# Fitting a nanobody to a response regulator receiver protein

The target is a response regulator receiver protein from an unclassified Acidocella. The site, mostly helical, poses a mixed chemical problem: acidic side chains, which need water or a polar partner, lie beside hydrophobic ones, which favor burial. A binder has to cover the greasy surface without stranding the charges.

Target sequence: MPKKNKSISKSTPLRILIAEDMASIAHLLCDVLKETGYDVVGPVATCVDAAKLVASSQLDAALLDIHLTDGTSYSLAASLVAQNLPFAFMSGDGAGYLPPEFCDRPTIGKPMSFDALLKMVEMLCASSMAGSPESKKIGI

Starting binder, a nanobody of 114 residues: DVQLQESGGGLVQAGGSLRLSCAASGSISSFIAMGWWRQAPGKEREFVARIMRSGPTALADSVKGRFTISIDSAENTLALQMNRLKPEDTAVYYCFAINSGRYWGQGTQVTVSS

Predicted starting complex, target first:
């Protein structure tokens, strides 16, 4: 029954969750993503609020600051893994100190360029469409 | 300093076509994304279309199937082909581009008469 049909064209906005506790960074990320045709869910500054949005929204990808107002985002990330929702961490220290269960997750360093942001979101959304372990590592 | 200049706007009857162009003062290959937004009188700006340097495109649902976005590397321009135009497509169309900065053109008027 697997048919085809997938639309190659991305006419419907892809929905990106942003969990980031610094308002100036959150606004800039939202502006750039919206300008390039993505829909932003959030932004939110806490893991609790992010979890509510994950439960109530259709999402294509997420960007998670490692440190949010109410703690680290690792429990939230584990729930995204369980749902096969692609995500990347945002970190001032790069990927060097992730827990073992997340050591292969994509990470964007802070401060981030618009190029790094847009490339990461594009890769996350492409891997969501692939739905396969072989398209798994989005080596950043 | 990057400058973007739109051209190709005008008056057209419903069902007609127009092609907008956006010329950049620098090399268009330096941008990671380019696209079009529009603003109708009394309304908020709305996204129309964007193309990534890597190739992927996105279009608003309201224009899907009617508009096509492309880059002409030889002419160093971004283009928006607009077919089957409707009166609700009447707006000022703005080109935008992104690299380390974010840049906007001054806009070109498109008017679609019924």
């Amino acid at each position: 029954m697997p048919k085809k049909n997938k639309s190659i064209s991305k006419s419907t906005p892809l929905r990106i969750l942003i969990a980031e506790d610094m308002a100036s960074i959150a606004h800039l990320l939202c502006d750039v993503l919206k300008e390039t045709g993505y829909d932003v869910v959030g932004p939110v500054a806490t893991c609790v609020d992010a979890a509510k949005l994950v439960a109530s929204s259709q999402l294509d990808a997420a960007l998670l600051d490692i440190h949010l107002t109410d703690g680290t985002s690792y429990s939230l990330a584990a729930s995204l893994v369980a749902q096969n929702l692609p995500f990347a961490f945002m970190s001032g220290d790069g990927a060097g100190y992730l827990p073992p269960e997340f050591c292969d997750r994509p990470t964007i360093g802070k401060p981030m360029s618009f190029d790094a942001l847009l490339k990461m979101v594009e890769m996350l959304c492409a891997s969501s469409m692939a739905g396969s372990p072989e398209s798994k590592k989005i080596g950043i | 300093d990057v400058q973007l200049q739109e051209s190709g706007g005008g008056l057209v009857q419903a069902g007609g076509s127009l092609r907008l162009s956006c010329a950049a003062s620098g090399s268009i290959s330096s941008f990671i994304a380019m696209g079009w937004w529009r603003q109708a009188p009394g309304k908020e700006r709305e996204f129309v279309a964007r193309i990534m340097r890597s190739g992927p495109t996105a279009l608003a649902d309201s224009v899907k199937g009617r508009f096509t976005i492309s880059i002409d590397s030889a002419e160093n321009t971004l283009a928006l082909q607009m077919n089957r135009l409707k009166p609700e497509d009447t707006a000022v169309y703005y080109c935008f581009a992104i690299n380390s900065g974010r840049y906007w053109g001054q806009g070109t008027q498109v008017t679609v008469s019924s």

Numbering is sequential along each chain and follows no antibody scheme. All structures and binding changes here come from computational prediction, and none is measured. Each step edits the incumbent, the best design so far, and is compared with it.

## Step 1: R50E/L59P

True or false: R50E/L59P makes the nanobody a weaker predicted binder. True, and by a wide margin. In CDR2, R50 lies against the target's T36 and hydrogen-bonds to its backbone, while L59 makes no lasting contact. The variant has no reliable pose. Glutamate cannot donate a hydrogen bond as arginine does, and proline may distort the backbone, so either edit could be responsible.

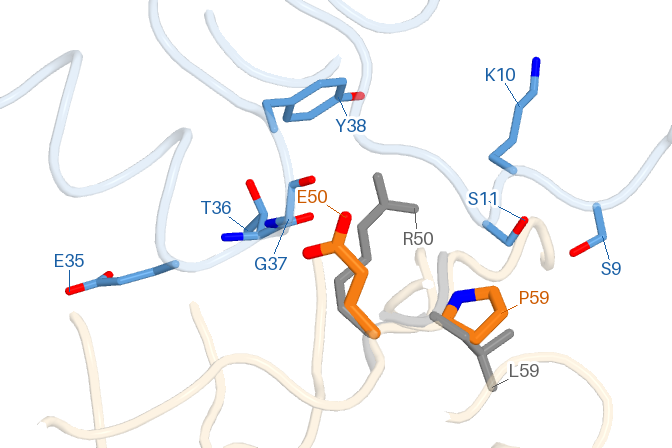
R50E/L59P overlaid on the incumbent's pose near target E35, T36, G37 and Y38, with old side chains gray, new ones orange and target residues blue. Here and below, any dashes link polar atoms that lie close in one sampled model; the text follows the consensus of the predictions, so the two can differ.

## Step 2: R50K/I98R

Does R50K/I98R cost us any predicted binding? Yes, a great deal, and the binder can no longer be placed with confidence. Lysine keeps the charge of R50 but has less reach toward the target's T36. In CDR3, arginine puts a charge where I98 rests against the target's hydrophobic F114. The two effects cannot be separated.

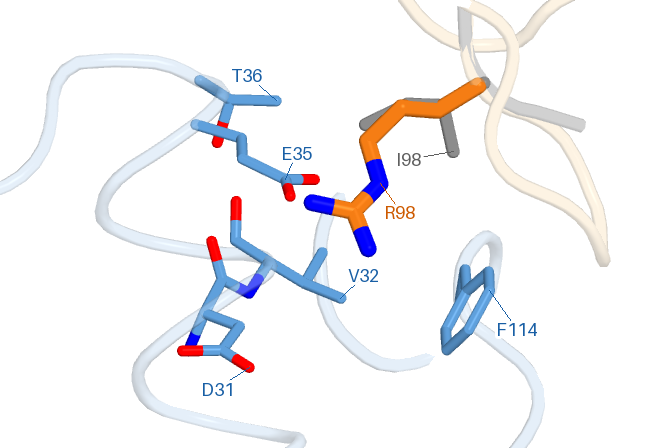
I98R overlaid on the incumbent's pose near target V32, E35, T36 and F114.

## Step 3: M52F

Is M52F predicted to be a gain-of-affinity edit? Yes, computed affinity improves. M52, in CDR2, touches only the target's L118, whereas F52 also reaches T36, Y38 and E122. The broad ring probably fills this space better, enough to offset the loss of a salt bridge between the binder's R53 and the target's D115. M52F joins the incumbent.

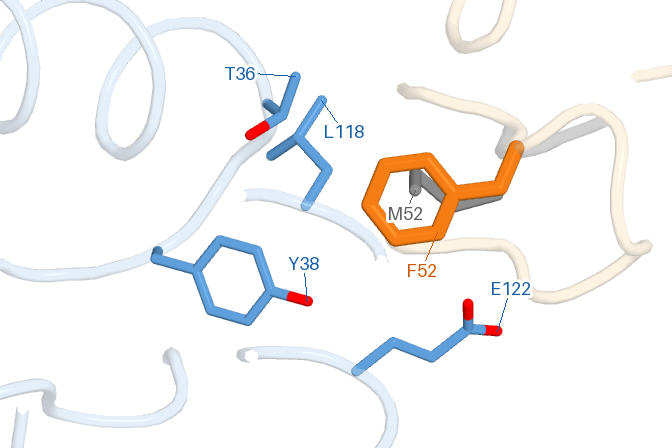
M52F with target T36, Y38, L118 and E122.

## Step 4: R102N

Does R102N strengthen or weaken the modelled complex? It weakens it severely. R102, in CDR3, forms salt bridges with the target's D31 and E35 and lies along V32 and F114. Short, neutral asparagine yields no dependable pose, which suggests that this spot needs arginine's combination of reach, charge and packing surface.

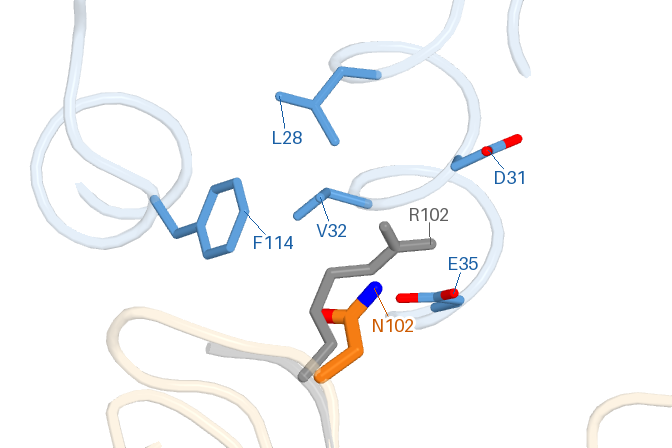
R102N overlaid on the incumbent's pose near target D31, V32, E35 and F114.

## Step 5: G101A

Is the G101A variant predicted to bind more strongly? No, it appears to bind far more weakly, and its placement is uncertain. G101, in CDR3, only grazes the target's F114, so the contacts do not explain the loss. In this design the loop may rely on glycine's backbone freedom.

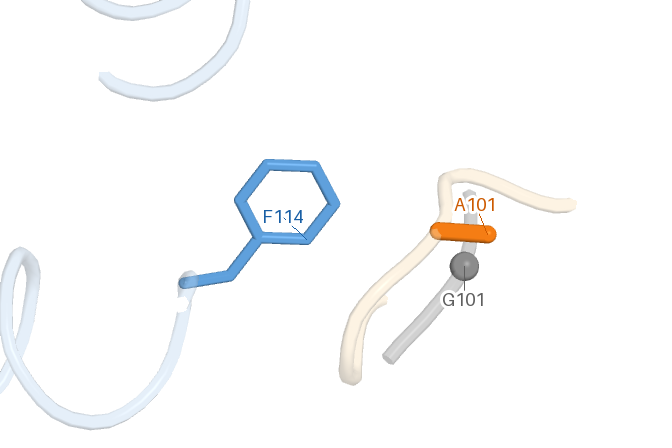
G101A overlaid on the incumbent's pose near target F114.

## Step 6: G101N

True or false: G101N changes predicted binding very little. False; it deteriorates sharply, and no convincing pose emerges. Asparagine can often adopt glycine-like backbone angles, yet it fails as a lone replacement here. The glycine's faint contact with the target's F114 again offers little explanation.

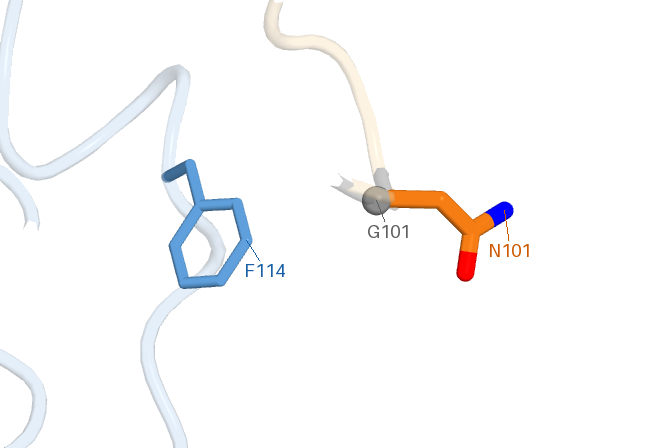
G101N overlaid on the incumbent's pose near target F114.

## Step 7: R50Y

True or false: R50Y makes the nanobody a weaker predicted binder. True, much weaker, with no settled position on the target. This edit isolates position 50. Tyrosine can donate a hydrogen bond, but its rigid ring probably cannot reproduce the way arginine both lies against the target's T36 and reaches its backbone.

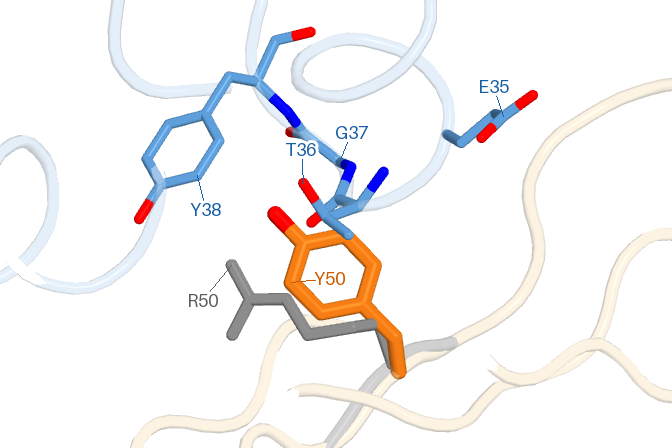
R50Y overlaid on the incumbent's pose near target E35, T36, G37 and Y38.

## Step 8: S54L/G101Y

Does S54L/G101Y cost us any predicted binding? Yes, the loss is large and the pose unresolved. S54, in CDR2, hydrogen-bonds to the target's E122, which a leucine side chain cannot do. Tyrosine adds considerable bulk where G101 brushes the target's F114. Either change, or both, could do the damage.

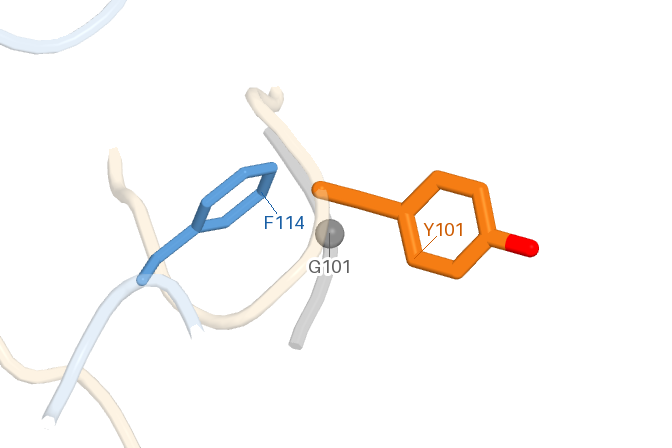
G101Y overlaid on the incumbent's pose near target F114.

## Step 9: F96R

Is F96R predicted to be a gain-of-affinity edit? No, it greatly reduces computed affinity. F96, at the base of CDR3, sits against the target's E35 and T36. An arginine near a glutamate looks attractive, but the variant finds no trustworthy pose. The ring's packing seems to matter more than a possible charge pair.

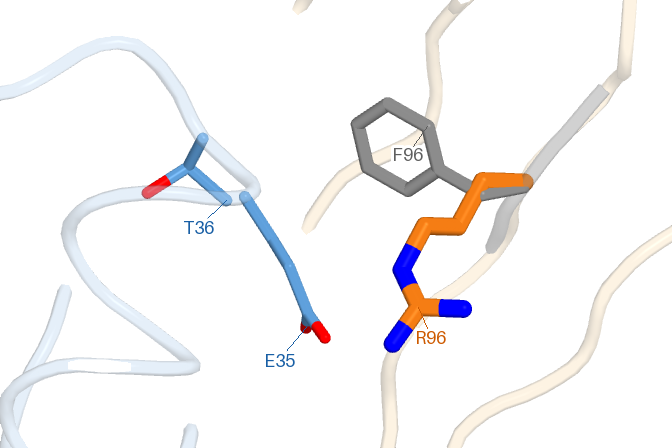
F96R overlaid on the incumbent's pose near target E35 and T36.

## Step 10: F96L

Does F96L strengthen or weaken the modelled complex? It weakens it greatly, again leaving the pose in doubt. Leucine stays hydrophobic but is smaller and branched. Together with F96R, this suggests that the surface over the target's E35 and T36 suits a flat aromatic ring, and that greasiness alone is insufficient.

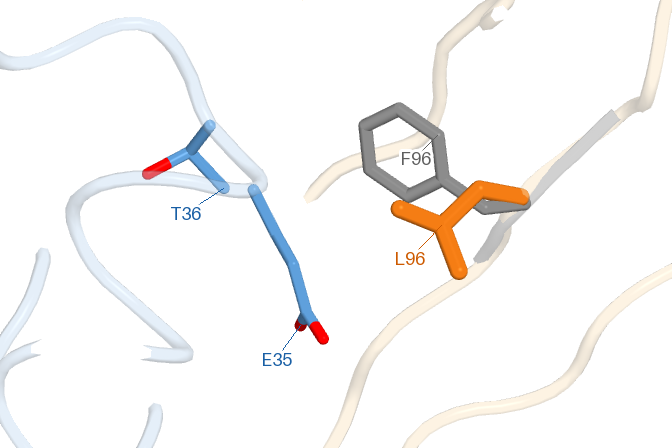
F96L overlaid on the incumbent's pose near target E35 and T36.

## Step 11: I32Y/G101N

Is the I32Y/G101N variant predicted to bind more strongly? Yes, it appears to. I32, in CDR1, contacts the target's F114, D115 and L118. Y32 gives up F114, keeps the others, reaches K119 and hydrogen-bonds to E122. N101, like the glycine, only skims F114.

Since G101N alone fares badly on the same incumbent, the tyrosine evidently makes the difference, plausibly by pairing a packing ring with a polar tip. I32Y is not tried alone, so whether N101 helps or is merely tolerated remains open. Both edits carry forward.

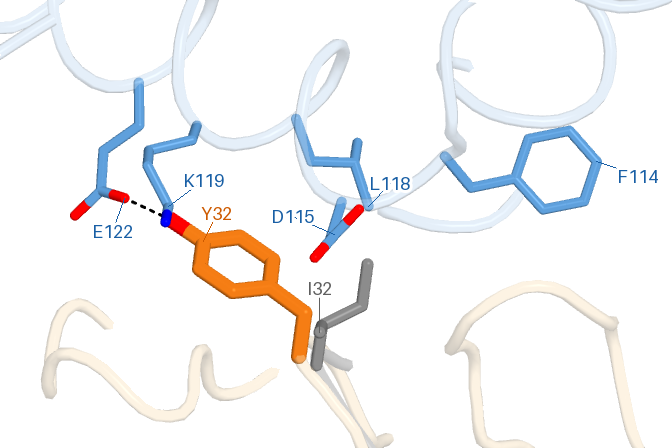
I32Y with target F114, D115, L118, K119 and E122.

## Step 12: A33D/N101D

True or false: A33D/N101D changes predicted binding very little. False; it falls steeply, and the binder has no well-defined placement. A33, in CDR1, lightly touches the target's T36 and L118, as N101 does F114. Both edits bring negative charge toward uncharged surface within an acidic site, so burial of charge or repulsion is a plausible cause, from either position.

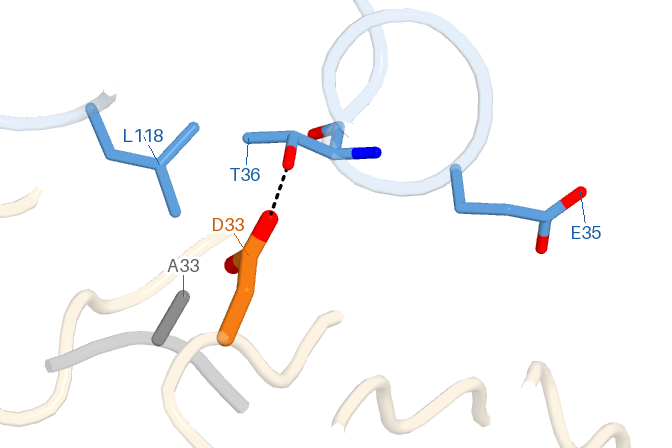
A33D with target E35, T36 and L118.

## Step 13: Y32N/R102Q

True or false: Y32N/R102Q makes the nanobody a weaker predicted binder. True, far weaker, and no credible pose is found. Asparagine lacks the ring that Y32 lays along the target's D115, L118 and K119, and is probably too short to reach E122. Glutamine cannot keep the salt bridge from R102 to the target's E35. The blame cannot be divided.

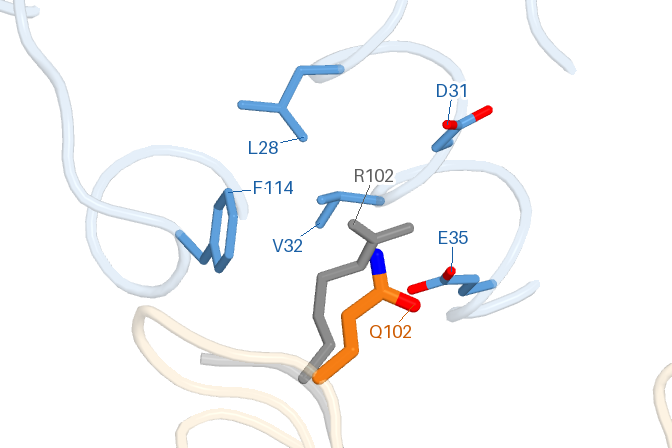
R102Q overlaid on the incumbent's pose near target D31, V32, E35 and F114.

## Step 14: S54M/R102K

Does S54M/R102K cost us any predicted binding? Yes, a lot. K102 keeps the salt bridge to the target's E35 and the contact with F114, but loses V32. M54 only brushes the target's E122, to which serine hydrogen-bonds, and the binder's F52 slips off the target's L118. Keeping the charge pair does not protect this variant, though neither edit can be singled out.

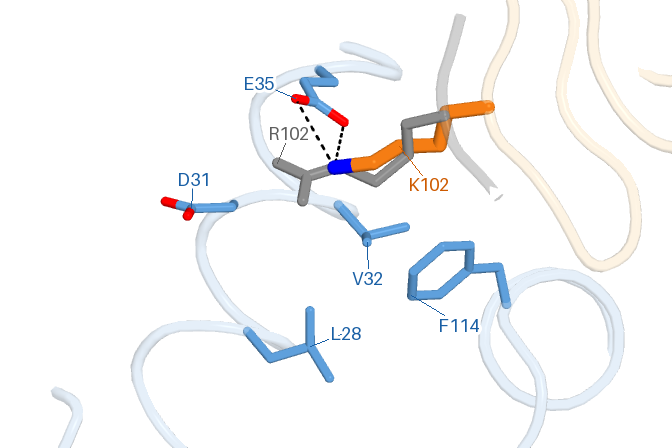
R102K with target D31, V32, E35 and F114.

## Step 15: P56N

Is P56N predicted to be a gain-of-affinity edit? Yes, computed affinity improves greatly. P56, in CDR2, presses against the target's E122, while N56 hardly meets it, so the local contacts do not explain the gain. Elsewhere, the binder's N99 in CDR3 gains a backbone-to-backbone hydrogen bond with the target's D115. Removing the rigid proline may let the binder settle differently. P56N is kept.

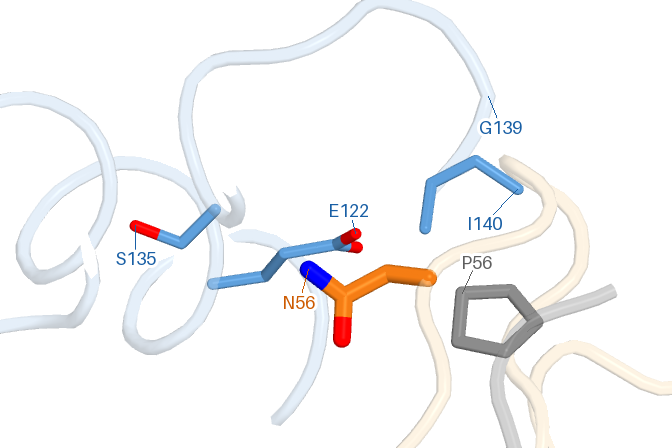
P56N with target E122, S135, G139 and I140.

## What this target wants from a binder

The best design overall carries I32Y/M52F/P56N/G101N. It has a confidently modelled interface and is predicted to bind far better than the start.

Its sequence: DVQLQESGGGLVQAGGSLRLSCAASGSISSFYAMGWWRQAPGKEREFVARIFRSGNTALADSVKGRFTISIDSAENTLALQMNRLKPEDTAVYYCFAINSNRYWGQGTQVTVSS

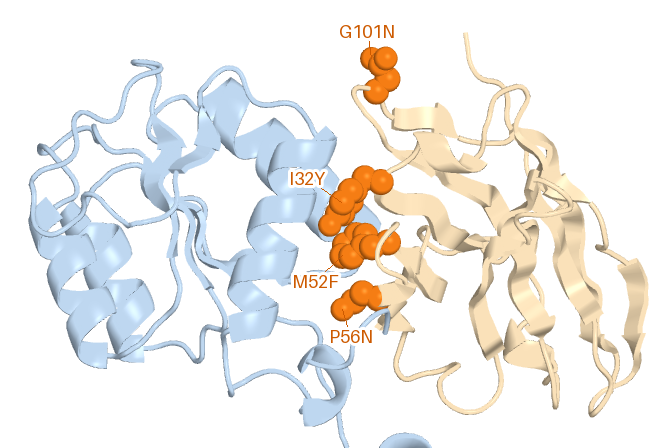
The whole final complex, with the target pale blue, the binder pale orange and side chains that differ from the start as orange spheres.

Around the target's E35, T36 and G37, the predictions favor keeping the starting residues. The binder's R50 hydrogen-bonds to the T36 backbone, F96 covers E35 and T36, and R102 pairs with E35 while lying along V32 and F114. Framework residues W37, F47 and W104 complete this patch, though none is tested by an edit.

Along the target's helix from F114 to E122, they favor aromatic packing with well-placed hydrogen bonds. The binder's Y32 spans D115, L118 and K119, F52 bridges T36, Y38 and E122, and hydrophobic I98 covers F114 and L118. The hydroxyls of Y32 and S54 suit E122, the N99 backbone meets D115, and asparagine is preferred to proline at binder position 56.

The predictions argue against replacing R50, F96 or R102, since even similar side chains appear only in much poorer variants. With less certainty, because the edits come in pairs, they also disfavor charge at binder positions 33, 98 and 101 and hydrophobic bulk at 54. Position 101 calls for caution despite its slight contact: asparagine there is accepted only in company with Y32.